Scientist: How does a nanobody grip a surface where exposed leucines and an isoleucine lie among charged side chains and backbone groups that need hydrogen bonds? That is the problem at this site on the bacterial protein KlcA.

The target is: MMQTELNPLICSLVATPRRMAAMPRYVGRFYVVFESMLYQQMKGLCREYRGAYWLMWELSNGGFYMAPGRRDEMLNIEAMNYFSGQMSADAAGITACLYLYSHLSFHTEGADQERFSRLYHSLRDWACEHDEKEAILAAID

The starting nanobody is: QVQLQESGGGLVQAGGSLRLSCAVSGITFSANNLYWYRQAPGKQRELVAIIRSSGGAKYADSAKGRFTISRDNTKNTVYLQMDNLKPEDTAVYYCNAYENSVQYWGQGTQVTVSS

Colleague: It has to cover the greasy parts without stranding the polar ones. At the start, its framework and CDR2 rest on target Leu6 and Pro8, while CDR1 and CDR3 follow the target from Ile10 to Arg18. Numbering is sequential along each chain, with no antibody scheme. All structures and outcomes here are computed predictions, untested by experiment.

Scientist: What happens with Ala31→Leu in CDR1, Gly56→Ser in CDR2 and Asn100→Asp in CDR3?

Colleague: Predicted affinity increases greatly, and this design becomes the current lead. Leu31 keeps alanine's contacts with target Leu13 and Arg71 and also reaches Leu55. Ser56 hydrogen-bonds to target Asp131, which glycine only grazed. Asp100 retains the hydrogen bonds to target Ser12, Leu13 and Ala15 and adds a salt bridge to Arg18. Binder Thr28 loses touch with target Leu13. Any of the three mutations could contribute to the gain.

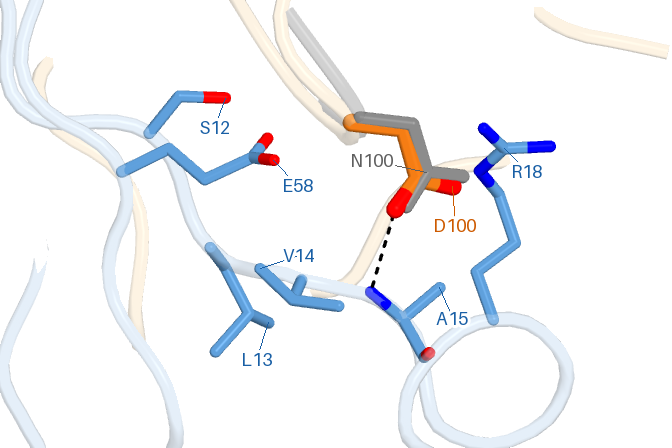
Asn100→Asp, with the old side chain gray, the new one orange and target residues, including Leu13, Ala15 and Arg18, blue. The close-ups each come from a single predicted structure, whose polar contacts are dashed; a bond that most other predictions lack is treated as absent in the text.

Scientist: And Ser101→Tyr in CDR3?

Colleague: The calculation strongly disfavors it. Serine hydrogen-bonds to target Glu58 and, through its backbone, to Ser12. With tyrosine, no reliable binding arrangement emerges, perhaps because the ring cannot fit where the small hydroxyl does.

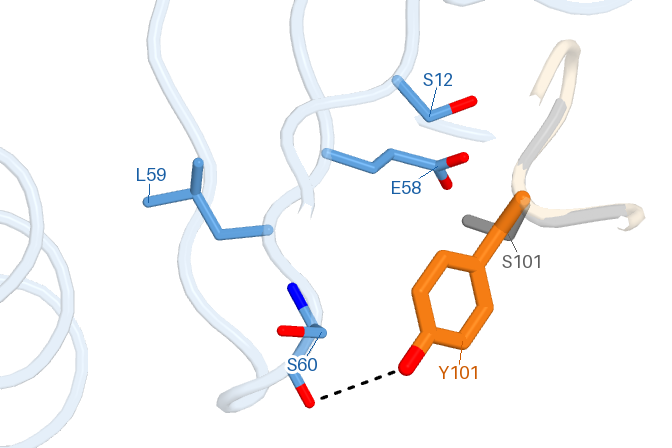
Ser101→Tyr beside target Ser12 and Glu58.

Scientist: How about Tyr35→Phe in CDR1 with Ser56→Ile?

Colleague: Predicted affinity decreases. Phenylalanine rests against target Ile10 as tyrosine does, while isoleucine replaces the hydrogen bond to target Asp131 with a nonpolar contact. Covering a carboxylate with hydrocarbon is a plausible cost, though the missing tyrosine hydroxyl may matter too.

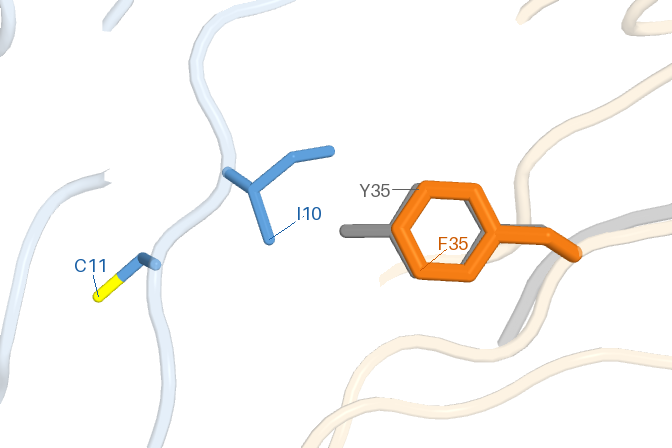
Tyr35→Phe with target Ile10 and Cys11.

Scientist: What comes of combining Ser56→Phe with Glu99→Tyr and Ser101→Lys in CDR3?

Colleague: A large decrease in predicted affinity. In the current lead, Glu99 lies against target Leu13, and the two serines hydrogen-bond to target Asp131 and Glu58. All three replacements are bulkier, but the design cannot be placed with confidence, so the cause stays open.

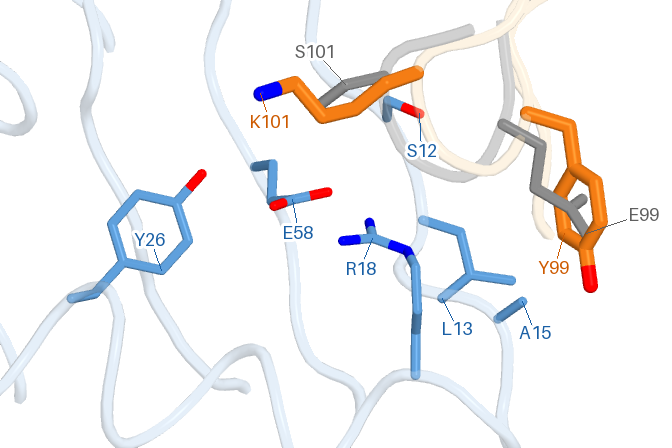
Glu99→Tyr and Ser101→Lys near target Leu13, Arg18 and Glu58.

Scientist: What about Leu31→Asn with Tyr59→Gln in CDR2?

Colleague: That pair is disfavored by the calculation. Asn31 still touches target Leu13 and Leu55 but loses the backbone hydrogen bond to Arg71, although binder Asn33 gains one to the backbone of target Cys11. Position 59 only brushes target Leu6 either way. A polar amide probably suits those two leucines less well.

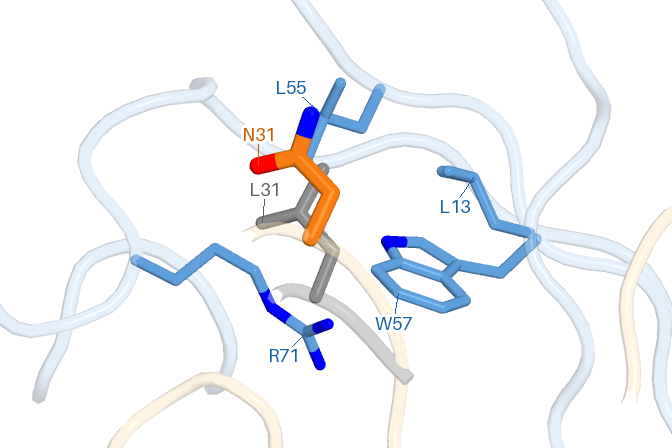
Leu31→Asn among target Leu13, Leu55, Trp57 and Arg71.

Scientist: Suppose the design carries Tyr35→Asn, Asp100→Gly and, in CDR2, Lys58→Arg?

Colleague: Predicted affinity falls sharply. The original residues touch target Ile10, the stretch from Ser12 to Arg18, and Leu6, respectively, and the new contacts are too uncertain to describe. Glycine cannot form the salt bridge and may loosen the loop, but the other mutations could be just as costly.

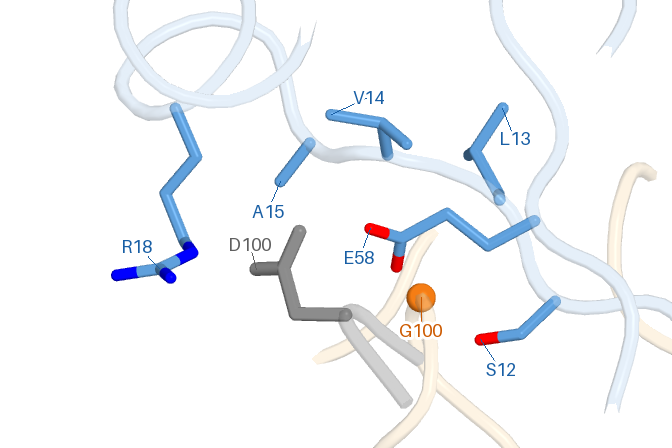
Asp100→Gly, laid onto the earlier design's pose, near target Leu13, Ala15 and Arg18.

Scientist: And Tyr59→Gln, Glu99→Tyr and Ser101→Tyr together?

Colleague: They are strongly disfavored by the calculation. There is no trustworthy model of what replaces their contacts with target Leu6, Leu13, Ser12 and Glu58. Ser101→Tyr has a similar effect alone, so it may be explanation enough.

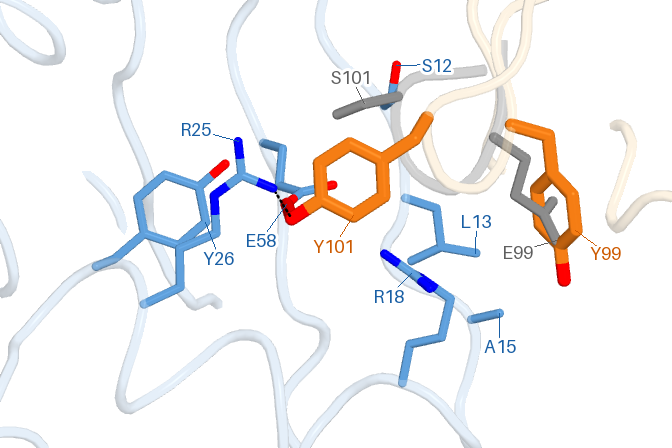
Ser101→Tyr and Glu99→Tyr with target Ser12, Leu13, Arg18 and Glu58.

Scientist: How does Tyr35→Asp with Lys58→Tyr fare?

Colleague: Predicted affinity decreases steeply. Tyr35 normally covers target Ile10 and Lys58 leans on target Leu6, whereas this design finds no convincing fit. A carboxylate would be a poor partner for isoleucine, though the two effects cannot be separated.

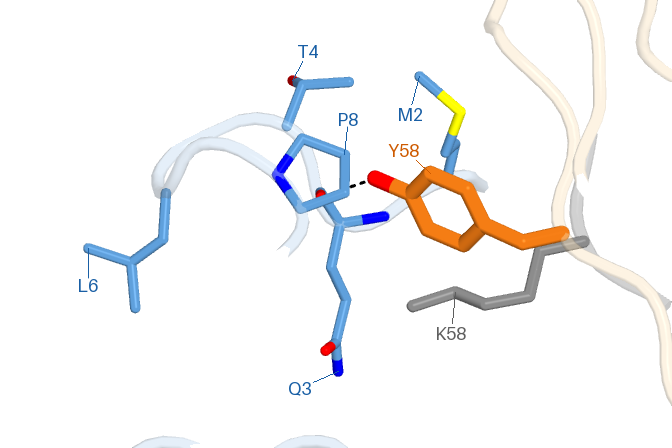
Lys58→Tyr near target Thr4, Leu6 and Pro8.

Scientist: What of Tyr35→Trp with Ser53→Glu in CDR2?

Colleague: The calculation disfavors it heavily. Trp35 gives up target Ile10 and merely skims Cys11. Glu53 lies against target Arg71, losing serine's hydrogen bond without forming a salt bridge. Opposite charges placed near each other do not necessarily pair.

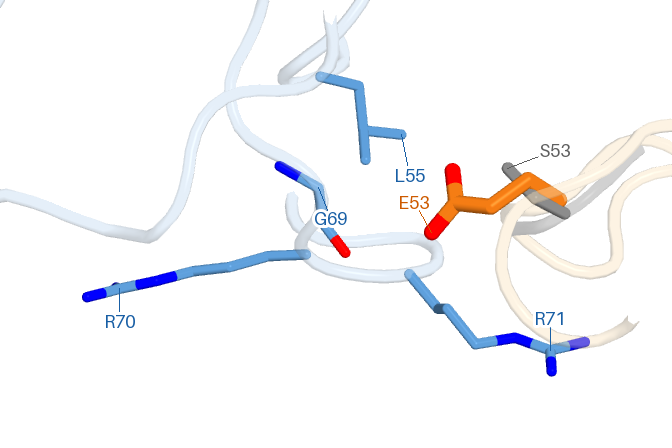
Ser53→Glu near target Leu55 and Arg71, with the old binder laid onto the new pose.

Scientist: And Ser56→Glu alone?

Colleague: Predicted affinity decreases. The hydrogen bond to target Asp131 gives way to contact between two negative side chains, which probably repel. Binder Leu31 also loses its backbone hydrogen bond to target Arg71.

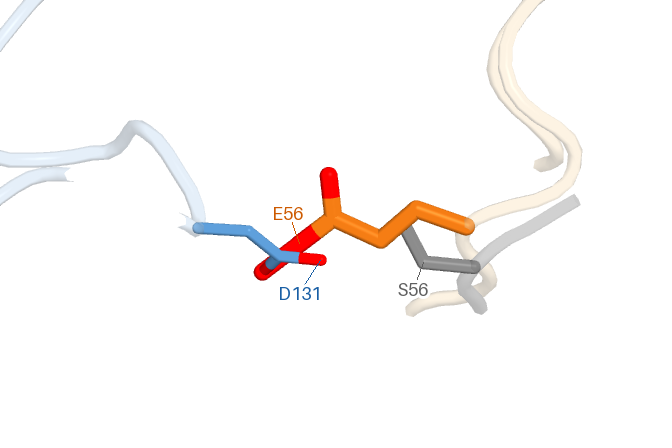
Ser56→Glu beside target Asp131.

Scientist: What does Ser53→Val do?

Colleague: It is favored by the calculation and joins the current lead. Valine trades serine's hydrogen bond to target Arg71 for packing against that residue, whose long side chain offers hydrocarbon surface as well as charge. Binder Thr28 regains target Leu13, and binder Asn32 hydrogen-bonds to that leucine's backbone. There are apparent costs: binder Leu31 and Asp100 lose backbone hydrogen bonds to target Arg71 and Ser12, binder Asp61 leaves target Thr4, and Asp100 sits close to the negative target Glu58. The gain may therefore reflect a wider resettling.

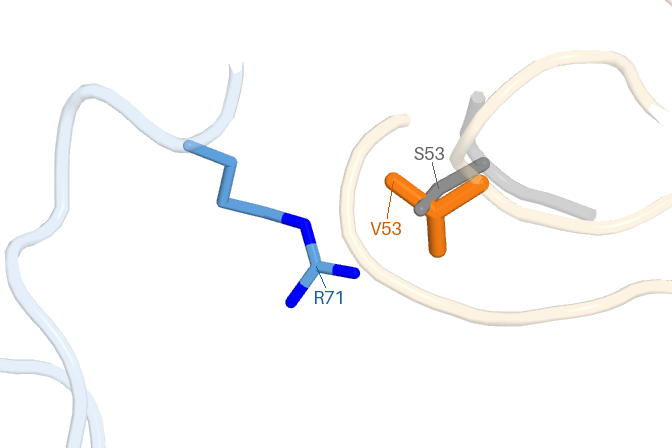
Ser53→Val beside target Arg71.

Scientist: On that background, what about Asp100→Tyr?

Colleague: Predicted affinity drops a long way. Aspartate hydrogen-bonds to the backbone of target Leu13 and Ala15 and pairs with Arg18. The tyrosine design has no dependable placement, suggesting that a large ring does not suit this compact polar network.

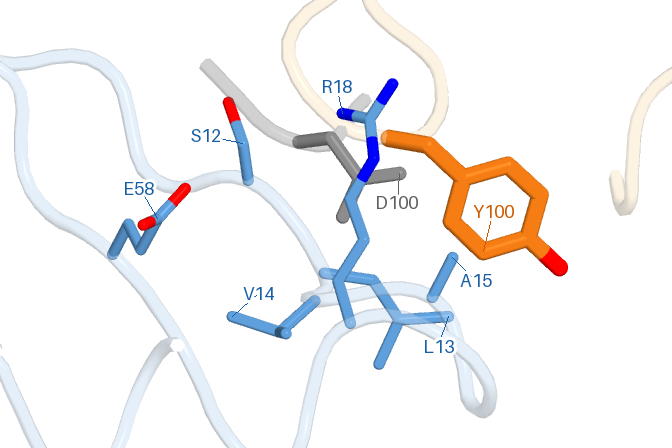
Asp100→Tyr near target Leu13, Ala15 and Arg18.

Scientist: And Asn33→Leu in CDR1 with Tyr98→Phe in CDR3?

Colleague: The calculation strongly disfavors the pair. Asn33 only grazes target Cys11 and Trp126, while Tyr98 sits on target Ile10. Both mutations remove polar groups, but the resulting complex is uncertain, and the old contacts do not explain so large a loss.

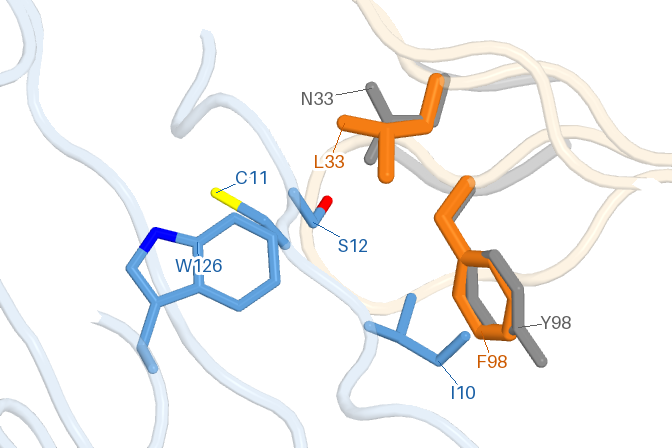
Tyr98→Phe and Asn33→Leu with target Ile10, Cys11 and Trp126.

Scientist: What happens with just Lys58→Gly?

Colleague: There is a large decrease in predicted affinity. The side chain lying against target Leu6 disappears, and no clear binding mode remains. Lysine's carbon chain may provide useful packing, and glycine may also make this segment too flexible.

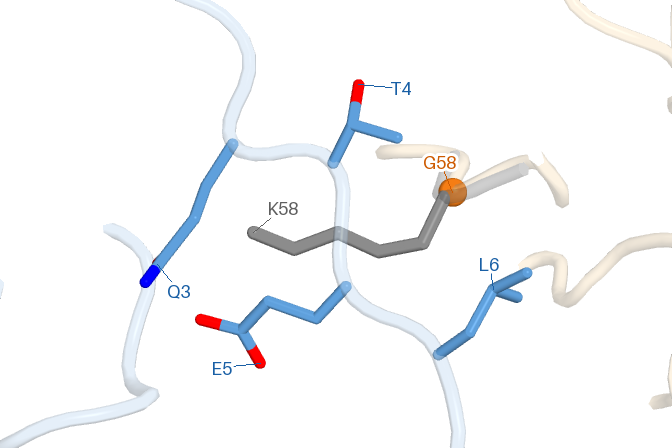
Lys58→Gly near target Thr4, Glu5 and Leu6.

Scientist: How about Tyr98→Trp?

Colleague: Predicted affinity increases, so the current lead takes on Trp98. Both rings contact target Ile10. The larger indole may cover it more fully, though no new partner appears to account for the gain.

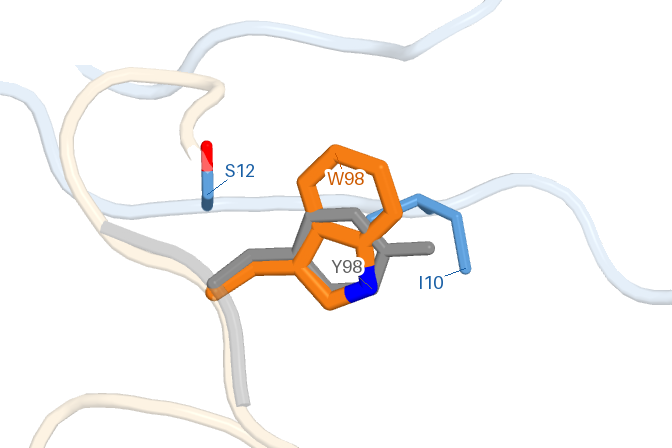
Tyr98→Trp with target Ile10 and Ser12.

Scientist: And Asp100→Thr?

Colleague: It is heavily disfavored by the calculation. Threonine keeps no consistent contact with the target, giving up the hydrogen bonds to its Leu13 and Ala15 and the salt bridge to its Arg18. Binder Glu99 also comes off target Leu13. A short, branched side chain probably cannot reproduce aspartate's geometry.

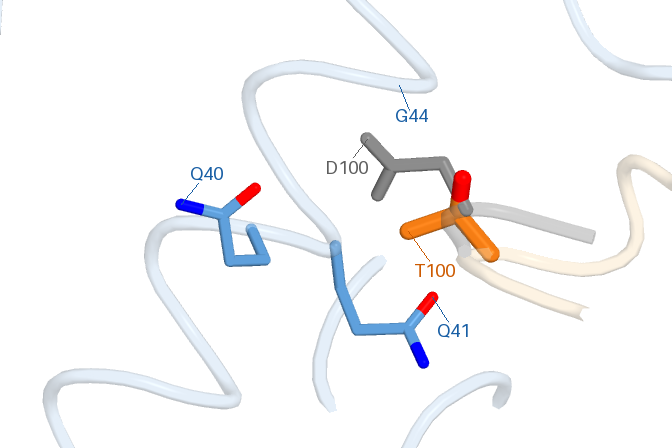
Asp100→Thr with target Gln40, Gln41 and Gly44, the old binder laid onto the new pose.

Scientist: What about Tyr35→Phe with Ser101→Glu?

Colleague: Predicted affinity decreases greatly. Glu101 gains a salt bridge to target Arg18, but loses serine's hydrogen bonds and sits near the like-charged target Glu58. The nanobody shifts, leaving Phe35 scarcely touching target Ile10. Binder Thr28 and Asn32 release target Leu13, and binder Ile50 moves from target Leu6 to Ile10. New hydrogen bonds to the target backbone at Leu9 and Cys11 evidently do not compensate.

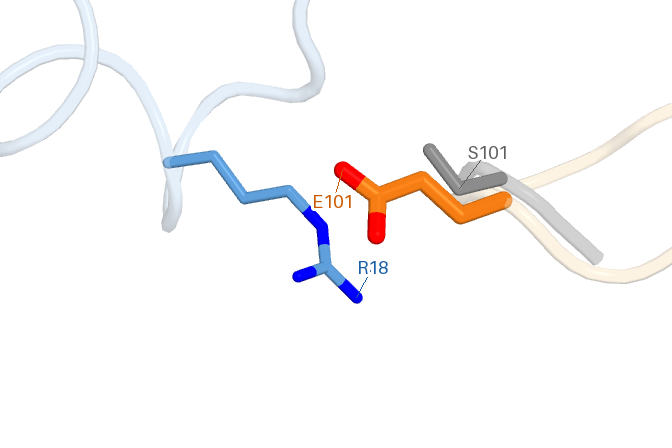
Ser101→Glu beside target Arg18, with the old binder laid onto the new pose.

Scientist: And Asn33→Asp with Asp100→Asn?

Colleague: The calculation favors this design, and both mutations enter the current lead. Asn100 gives up the salt bridge but still lies against target Arg18 and hydrogen-bonds to the backbone of Leu13 and Ala15. It also removes a negative charge near target Glu58, which may help. Asp33 only skims target Cys11, as asparagine does, and Trp126. Binder Arg52 exchanges a salt bridge with target Asp131 for contact with Trp126. Neither mutation can be credited alone.

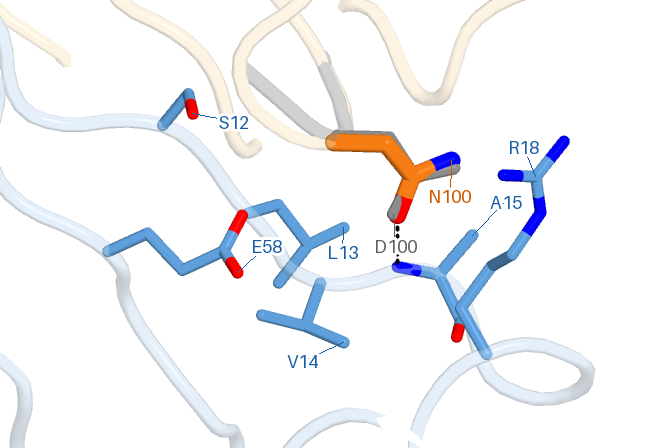
Asp100→Asn near target Leu13, Ala15, Arg18 and Glu58.

Scientist: Which design is best overall?

Colleague: That one, with predicted affinity far above the start and a confidently modelled interface. It carries Ala31→Leu, Asn33→Asp, Ser53→Val, Gly56→Ser and Tyr98→Trp, with position 100 back to asparagine.

Its sequence is: QVQLQESGGGLVQAGGSLRLSCAVSGITFSLNDLYWYRQAPGKQRELVAIIRVSGSAKYADSAKGRFTISRDNTKNTVYLQMDNLKPEDTAVYYCNAWENSVQYWGQGTQVTVSS

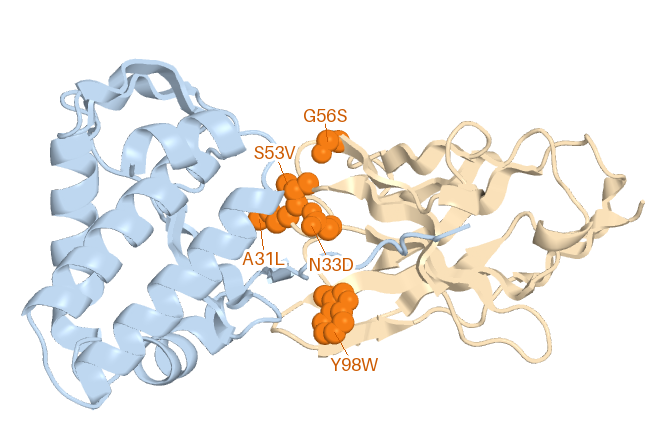
The whole final complex, with the target pale blue, the binder pale orange and side chains that differ from the start as orange spheres.

Scientist: So what does this target want from a binder?

Colleague: The predictions favor nonpolar cover for its exposed side chains: binder Leu31 on target Leu13 and Leu55, binder Tyr35 and Trp98 on target Ile10, and binder Val53 against target Arg71. Binder Leu47, Ile50 and Lys58 cover the patch formed by target Leu6 and Pro8.

At the polar spots, they favor compact hydrogen-bonding residues: serine at 56 for target Asp131, serine at 101 for target Glu58, and asparagine or aspartate at 100 for the target backbone, where shape seems to matter more than charge.

They argue against glycine at 58, tyrosine or threonine at 100, bulk at 101, and glutamate facing the target's carboxylates. Every design replacing binder Tyr35 is also disfavored, although each carries other mutations, so keeping that tyrosine is the cautious choice.